The starting design is a 112-residue nanobody directed at a peroxiredoxin of the SACOL1771 subfamily from Bhargavaea beijingensis. All structures and effects on binding described here come from computational prediction, not from experiment.

Target: MAMGKKEIKIVWTGGVAGSGKLEGEYLKTELAIPRSYKGSGEGSEPMELLVSAAATCYIATLTSILENRKLPVEDVTMDSEIEASKEGMKITHVPQIALSADATEEQRQAAEKAMELADKACTVGNLLEKAGAEIDIRGLVLNR

Starting nanobody: EVQLVESGGGLVQAGGSLRLSCVASGIKERLIPMAWYRQPPGNERDWVATIGLITTLYADSVKGRFTVSRDNAKNTLYLQMNSLEPEDTATYYCWDYDRKIWGQGTLVTVSS

A model of the two together, with the target as the first chain:
Amino acid sequence: MAMGKKEIKIVWTGGVAGSGKLEGEYLKTELAIPRSYKGSGEGSEPMELLVSAAATCYIATLTSILENRKLPVEDVTMDSEIEASKEGMKITHVPQIALSADATEEQRQAAEKAMELADKACTVGNLLEKAGAEIDIRGLVLNR
Amino acid sequence: EVQLVESGGGLVQAGGSLRLSCVASGIKERLIPMAWYRQPPGNERDWVATIGLITTLYADSVKGRFTVSRDNAKNTLYLQMNSLEPEDTATYYCWDYDRKIWGQGTLVTVSS
């Protein structure tokens, strides 16, 4: 996590079936209680926000490592999911790192390693693992 | 033993369509991430498409004509190929990035 203070404001209207508006400096979204908890289900909720925080930390960390290693990255895209079950919480990240067509095998291997290093260096992911969550990285590297 | 088996290849007229399948046997886990590659006669294997959880990516040469998809219940990866051209003639392979295994390939021949 970056050092410093971050603040958000939430205004909630209408009880369990109602809705909230979350506002930070850059993050703005509608909130709702899920239908499984007798809410409207028409807004974001803690699991979606949690995986968003984890994914943001991971992709920012990965991007920094790729840049510091001066790899010929053309694009990074990523899907993430969070699942809660009787066995606990599991987050899966699937980054797809596209290198330039002329990237070397050494550069491909460095990009592969960067995904592992980002997992180890991601402070939000590490905090969640300390709390018992599982973080699974299933990424890929391709040449365009 | 874990195996990827492609099928659905064959001879098709230019402008036609085919759907390829890649069935994973010996695997009970999700097929994430996966890719299709192709090897034109006398050439190296070229990347065609990838699929993660949601996001699919395509080589420029097939974008808009090919669609990759996955059915997790059947442990099957698909490649829908439309508006086929003679240049699409190749042996098509699926690739499992996590397990680092190739399928055996299925031949697609597009006649003019």

Residues are numbered sequentially along each chain, without an antibody numbering scheme. The nanobody lies against a set of target strands. Its CDR2 residues L53, I54 and T55 make backbone hydrogen bonds to target D79, while T50 and L57 meet target Q96. From CDR1, I32 and P33 cover target V94, and R30 forms a salt bridge with target E81. In CDR3, Y97 rests against target L140 and D98 pairs with target R138. Framework residue W47 reaches target L142.

Each round applies one or two swaps to the nanobody and compares the result with the running best, initially the starting design.

## Round 1: P33L and D98Y

P33 in CDR1 sits against target V94, R138 and L140, and D98 in CDR3 makes the salt bridge to R138. Replacing them with leucine and tyrosine is computed to be unfavorable.

The nanobody shifts. L33 touches target Q96 and L140, while Y98 lies along R138 and hydrogen-bonds to the backbone of R138 and G139. W47 and T50 lose their target contacts. Larger side chains may displace the binder, though neither swap can be blamed individually.

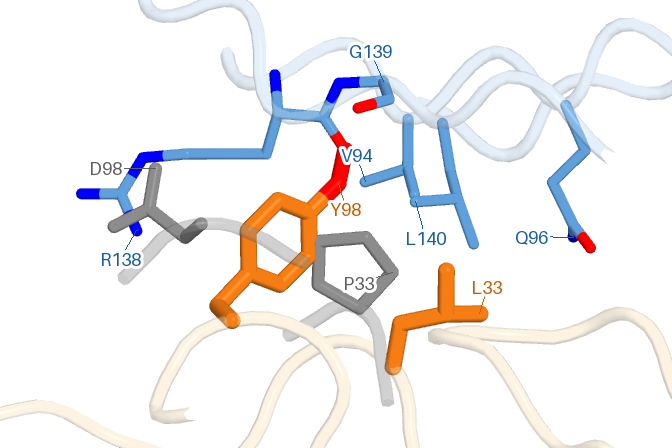
P33L and D98Y near target V94, Q96, R138, G139 and L140, with old side chains gray, new ones orange and target residues blue. The close-ups each come from a single predicted structure, whose polar contacts are dashed; the text goes by what most predictions agree on, which may be fewer bonds.

## Round 2: L53F

L53 in CDR2 contacts target D79, S80, E81 and V94, and its backbone bonds to D79. Phenylalanine here ranks far worse.

The model finds no reliable placement for the nanobody. Both side chains are hydrophobic, so the likely difficulty is fitting a broad, rigid ring where leucine sat.

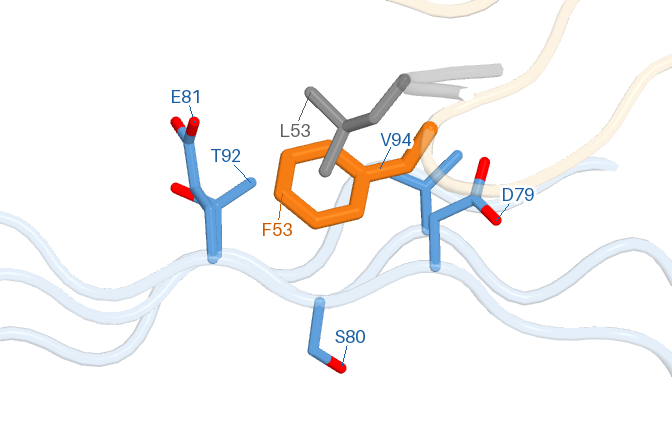
L53F, overlaid on the earlier pose, with target D79, S80, E81, T92 and V94.

## Round 3: I54V and Y97F

I54 in CDR2 meets target D79 through both backbone and side chain, and Y97 in CDR3 touches target L140. The swaps remove just a methylene group and a hydroxyl, respectively. Together they are predicted to be severely damaging.

No dependable complex emerges, and the earlier contacts do not explain so large an effect.

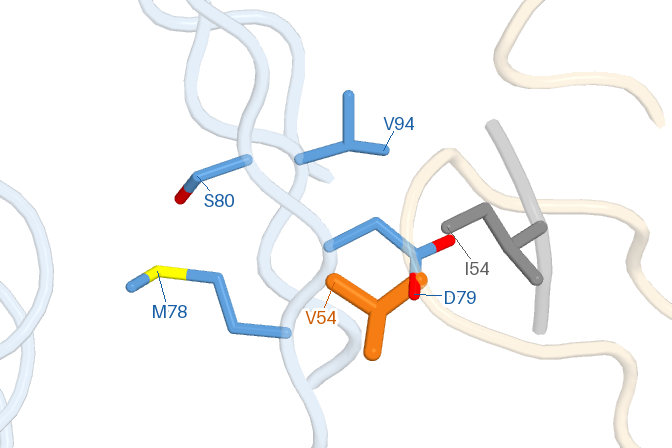
I54V, overlaid on the earlier pose, with target M78, D79, S80 and V94.

## Round 4: G52Y and L53Q

G52 in CDR2 only grazes target D79, V94 and Q96, while L53 spans D79 to E81 and reaches V94. Introducing tyrosine and glutamine is predicted to weaken binding greatly.

The binding mode becomes uncertain. Tyrosine may overfill the space beside the glycine, or polar glutamine may be a poor partner for V94.

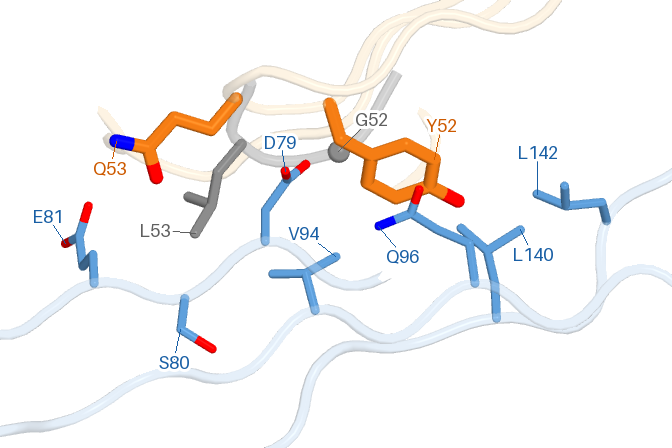
G52Y and L53Q with target D79, S80, E81, V94, Q96, L140 and L142.

## Round 5: L53T and I54E

These swaps alter neighboring hydrophobic residues that both contact target D79. The variant ranks far below the running best.

Again the model cannot settle on a pose. Threonine offers less nonpolar surface than leucine, and glutamate brings a negative charge toward D79. Either could account for the result.

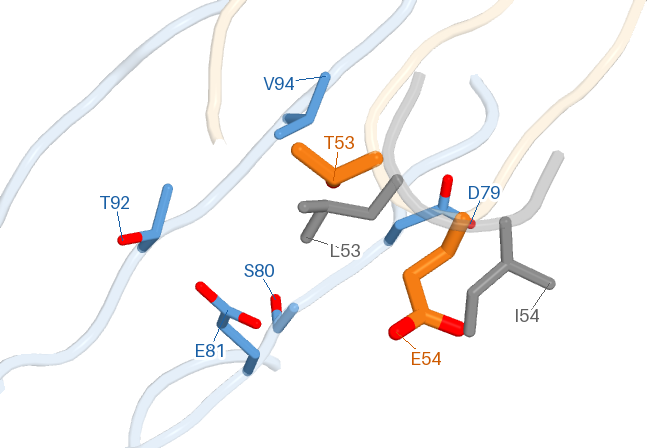
L53T and I54E, overlaid on the earlier pose, with target D79, S80, E81, T92 and V94.

## Round 6: R30Y and Y97F

R30 in CDR1 supplies the salt bridge to target E81, and Y97 leans on target L140. The two swaps are computed to be strongly unfavorable.

No trustworthy pose results. Tyrosine cannot replace arginine's charge, but Y97F also appeared in round 3, so the missing hydroxyl is a suspect too.

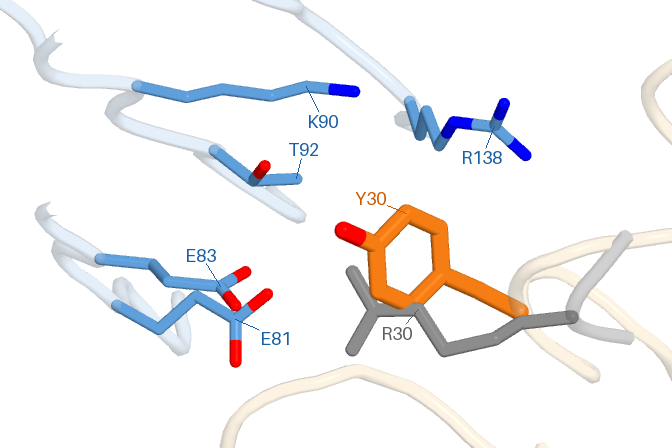
R30Y, overlaid on the earlier pose, with target E81, E83, K90, T92 and R138.

## Round 7: L57I

L57 in CDR2 rests against target Q96. Its isomer isoleucine is predicted to weaken binding.

I57 keeps that contact and adds target L142, and W47 reaches target N143 and R144. However, I32 leaves V94 and T50 loses its hydrogen bond to Q96. Branching closer to the backbone may tilt the nanobody, trading central contacts for peripheral ones.

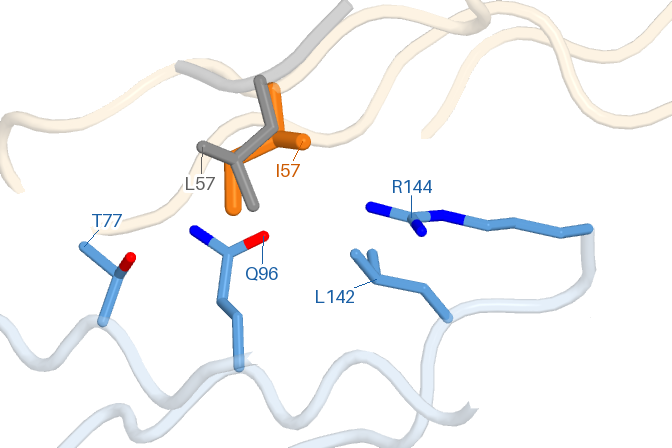
L57I with target T77, Q96, L142 and R144.

## Round 8: L57M

The same leucine beside target Q96 now becomes methionine, which is longer and unbranched. The swap ranks much worse.

The model gives no convincing arrangement. With two hydrophobic substitutes faring poorly, this position seems to depend on leucine's particular shape.

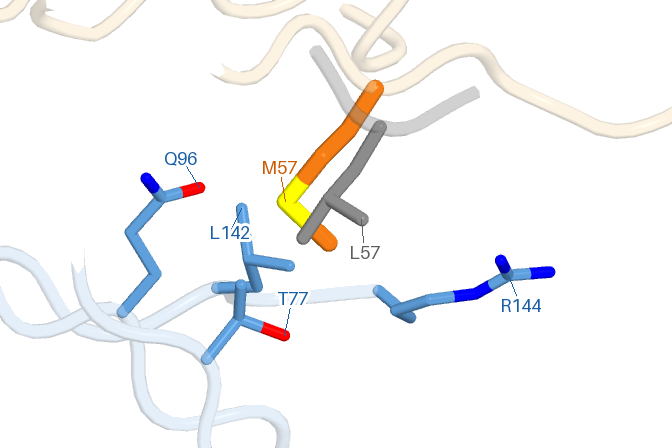
L57M with target T77, Q96, L142 and R144.

## Round 9: Y58N

Y58 in CDR2 lies at the rim of the interface and only brushes target R144. Asparagine is predicted to be advantageous, and Y58N enters the running best.

N58 has equally little contact. Framework K63 is no longer close to target R144, which may relieve repulsion between positive charges. The contacts offer no more direct explanation.

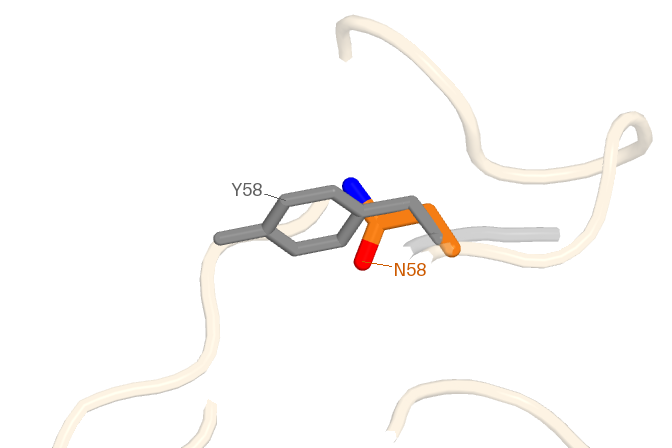
Y58N, with no target residue near enough to be drawn.

## Round 10: I32V and G52L

In the running best, I32 in CDR1 touches target V94 and makes a backbone hydrogen bond to R138. G52 has only glancing contact with D79, V94 and Q96. The pair is predicted to strengthen binding, and both swaps are carried forward.

L52 now sits firmly against those same residues, while V32 makes only light contact. R30 gains a hydrogen bond to target T92, though it also nears the like-charged R138, and T55 reaches target T77. Hydrogen bonds from T50 and T55 to Q96 disappear, as does a salt bridge from binder E29 to R138. Leucine plausibly fills space that glycine left empty, but the smaller valine may share the credit.

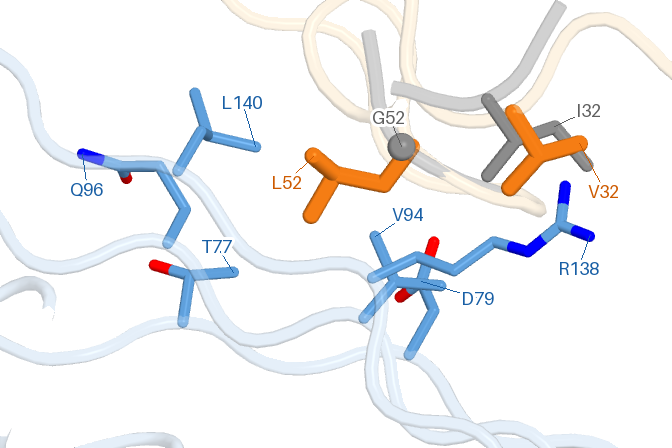
I32V and G52L with target T77, D79, V94, Q96, R138 and L140.

## Round 11: E29D

E29 in CDR1 now has no consistent contact with the target. Shortening it to aspartate is predicted to be tolerated, with essentially no change in rank, and the running best keeps E29.

D29 forms a salt bridge with target R138 but also approaches target D136. The attraction and repulsion may cancel.

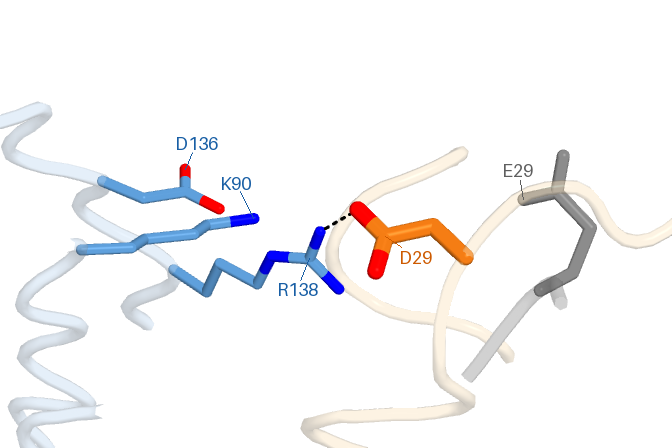
E29D with target K90, D136 and R138.

## Round 12: R30Y

R30 pairs with target E81, hydrogen-bonds to T92 and lies near the positive R138. Tyrosine, this time as a single swap, ranks worse.

Y30 merely skims R138. Losing the interactions with E81 and T92 apparently costs more than removing the repulsion gains.

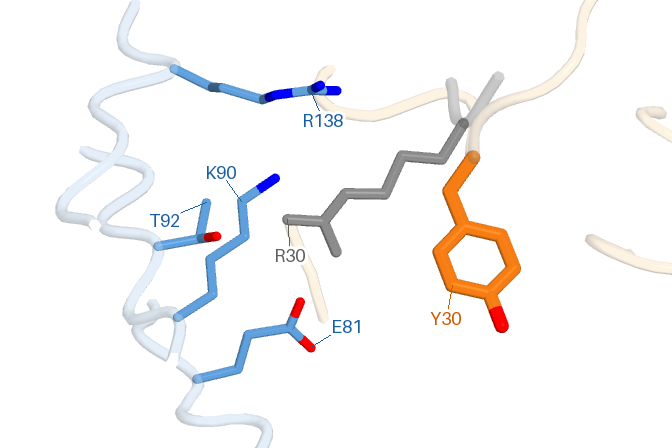
R30Y with target E81, K90, T92 and R138.

## Round 13: R30M

Methionine offers a flexible but uncharged replacement for the arginine that reaches target E81 and T92. It is computed to be unfavorable.

M30 makes only a backbone hydrogen bond to R138. Since neither an aromatic nor a flexible side chain substitutes well, arginine's charged, hydrogen-bonding tip is probably what matters.

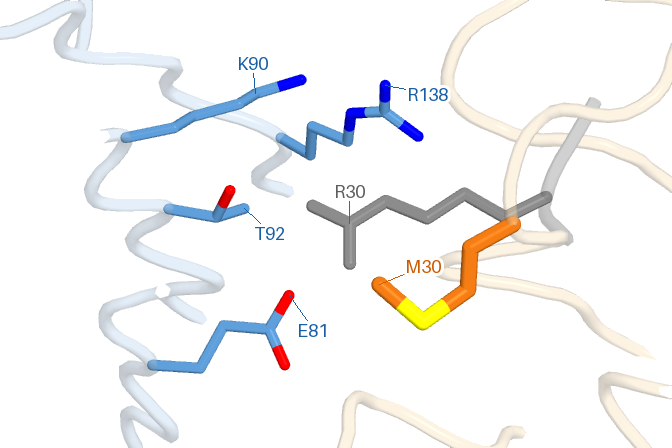
R30M with target E81, K90, T92 and R138.

## Round 14: P33V

P33 nestles among target V94, R138 and L140. Valine, though similar in size, is predicted to be highly damaging.

V33 retains only L140, and W47 loses target L142. New contacts from E29 and V32 to R138 do not compensate. The W47 contact also vanished when P33 was replaced in round 1, suggesting that proline's ring sets the loop's shape and helps orient the whole nanobody.

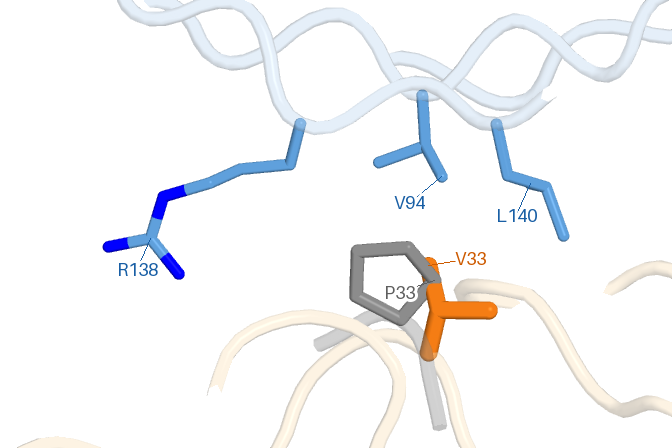
P33V with target V94, R138 and L140.

## Round 15: I54R

I54 lays its side chain against target D79 and bonds to it through the backbone. Arginine is computed to be favorable and joins the running best.

R54 keeps the backbone bond but gives up the side-chain contact, and T55 loses touch with T77. No salt bridge appears, so the contacts do not explain the gain. A positive charge may suit the acidic surroundings of D79, consistent with the poor showing of the I54E pair in round 5.

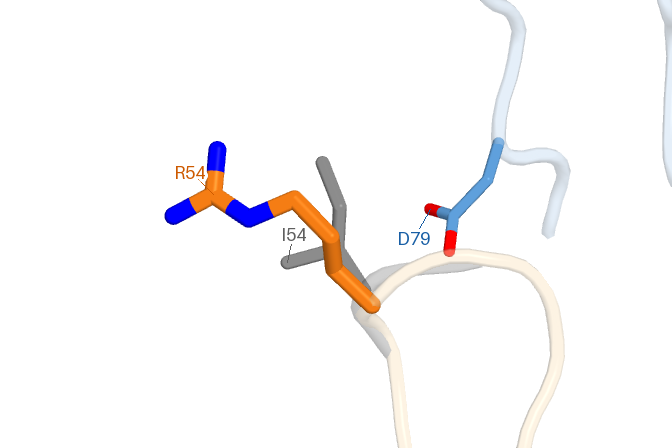
I54R with target D79.

## Round 16: L52I

L52 now contacts target T77, D79, V94 and Q96. Isoleucine preserves its volume but moves the branch toward the backbone. The variant ranks far worse.

It cannot be placed reliably on the target. The earlier branch may crowd the surface or distort the CDR2 segment that bonds to D79.

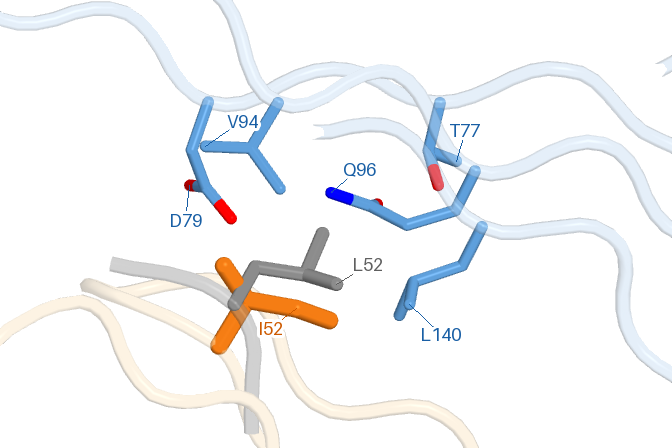
L52I with target T77, D79, V94, Q96 and L140.

## Round 17: L52D

Aspartate resembles leucine in outline but brings a charge to the site among target T77, D79, V94 and Q96. The swap is predicted to weaken binding sharply.

No well-defined complex forms in the model. A carboxylate enclosed between acidic D79 and nonpolar V94 would probably face both repulsion and loss of hydration.

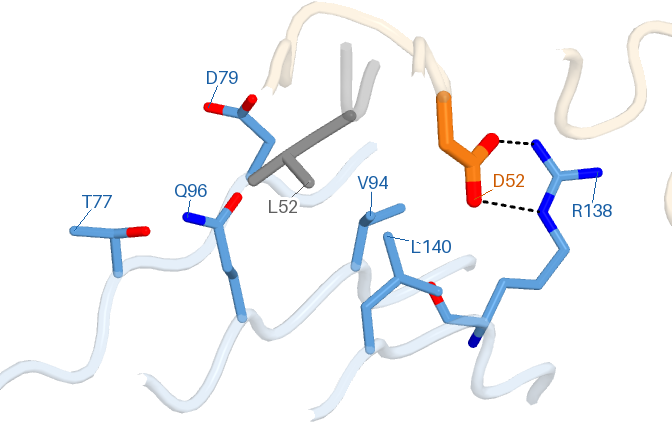
L52D with target T77, D79, V94, Q96, R138 and L140.

## What the target wants

The best design overall carries I32V, G52L, I54R and Y58N. It ranks far better than the start, and its interface is predicted with confidence.

Final nanobody: EVQLVESGGGLVQAGGSLRLSCVASGIKERLVPMAWYRQPPGNERDWVATILLRTTLNADSVKGRFTVSRDNAKNTLYLQMNSLEPEDTATYYCWDYDRKIWGQGTLVTVSS

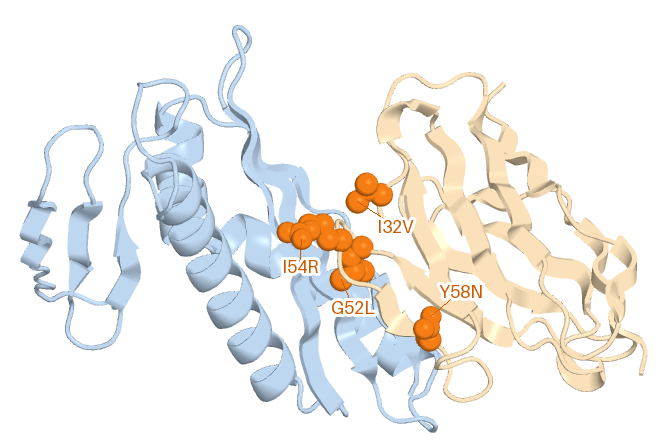
The final complex, with the target pale blue, the nanobody pale orange and the changed side chains as orange spheres.

The predictions favor a CDR2 whose backbone at positions 53 to 55 hydrogen-bonds to target D79. Leucine is preferred at 52 and 53, against target V94 and its neighbors, and at 57, against Q96. Shape appears to matter as much as hydrophobicity, since even close substitutes rank worse. Arginine suits 54, and asparagine is preferred to tyrosine at the peripheral position 58.

In CDR1, the predictions favor R30 opposite target E81 and P33 among V94, R138 and L140, with V32 beside V94. W47 against target L142, T50 and Y97 against L140, and D98 against R138 complete the interface, although none was tested alone.

The changes to avoid, on these predictions, are removing the charge at 30, replacing the proline at 33, reshaping the CDR2 leucines and placing acidic side chains near target D79. Y97F also merits caution, since both variants containing it ranked far worse.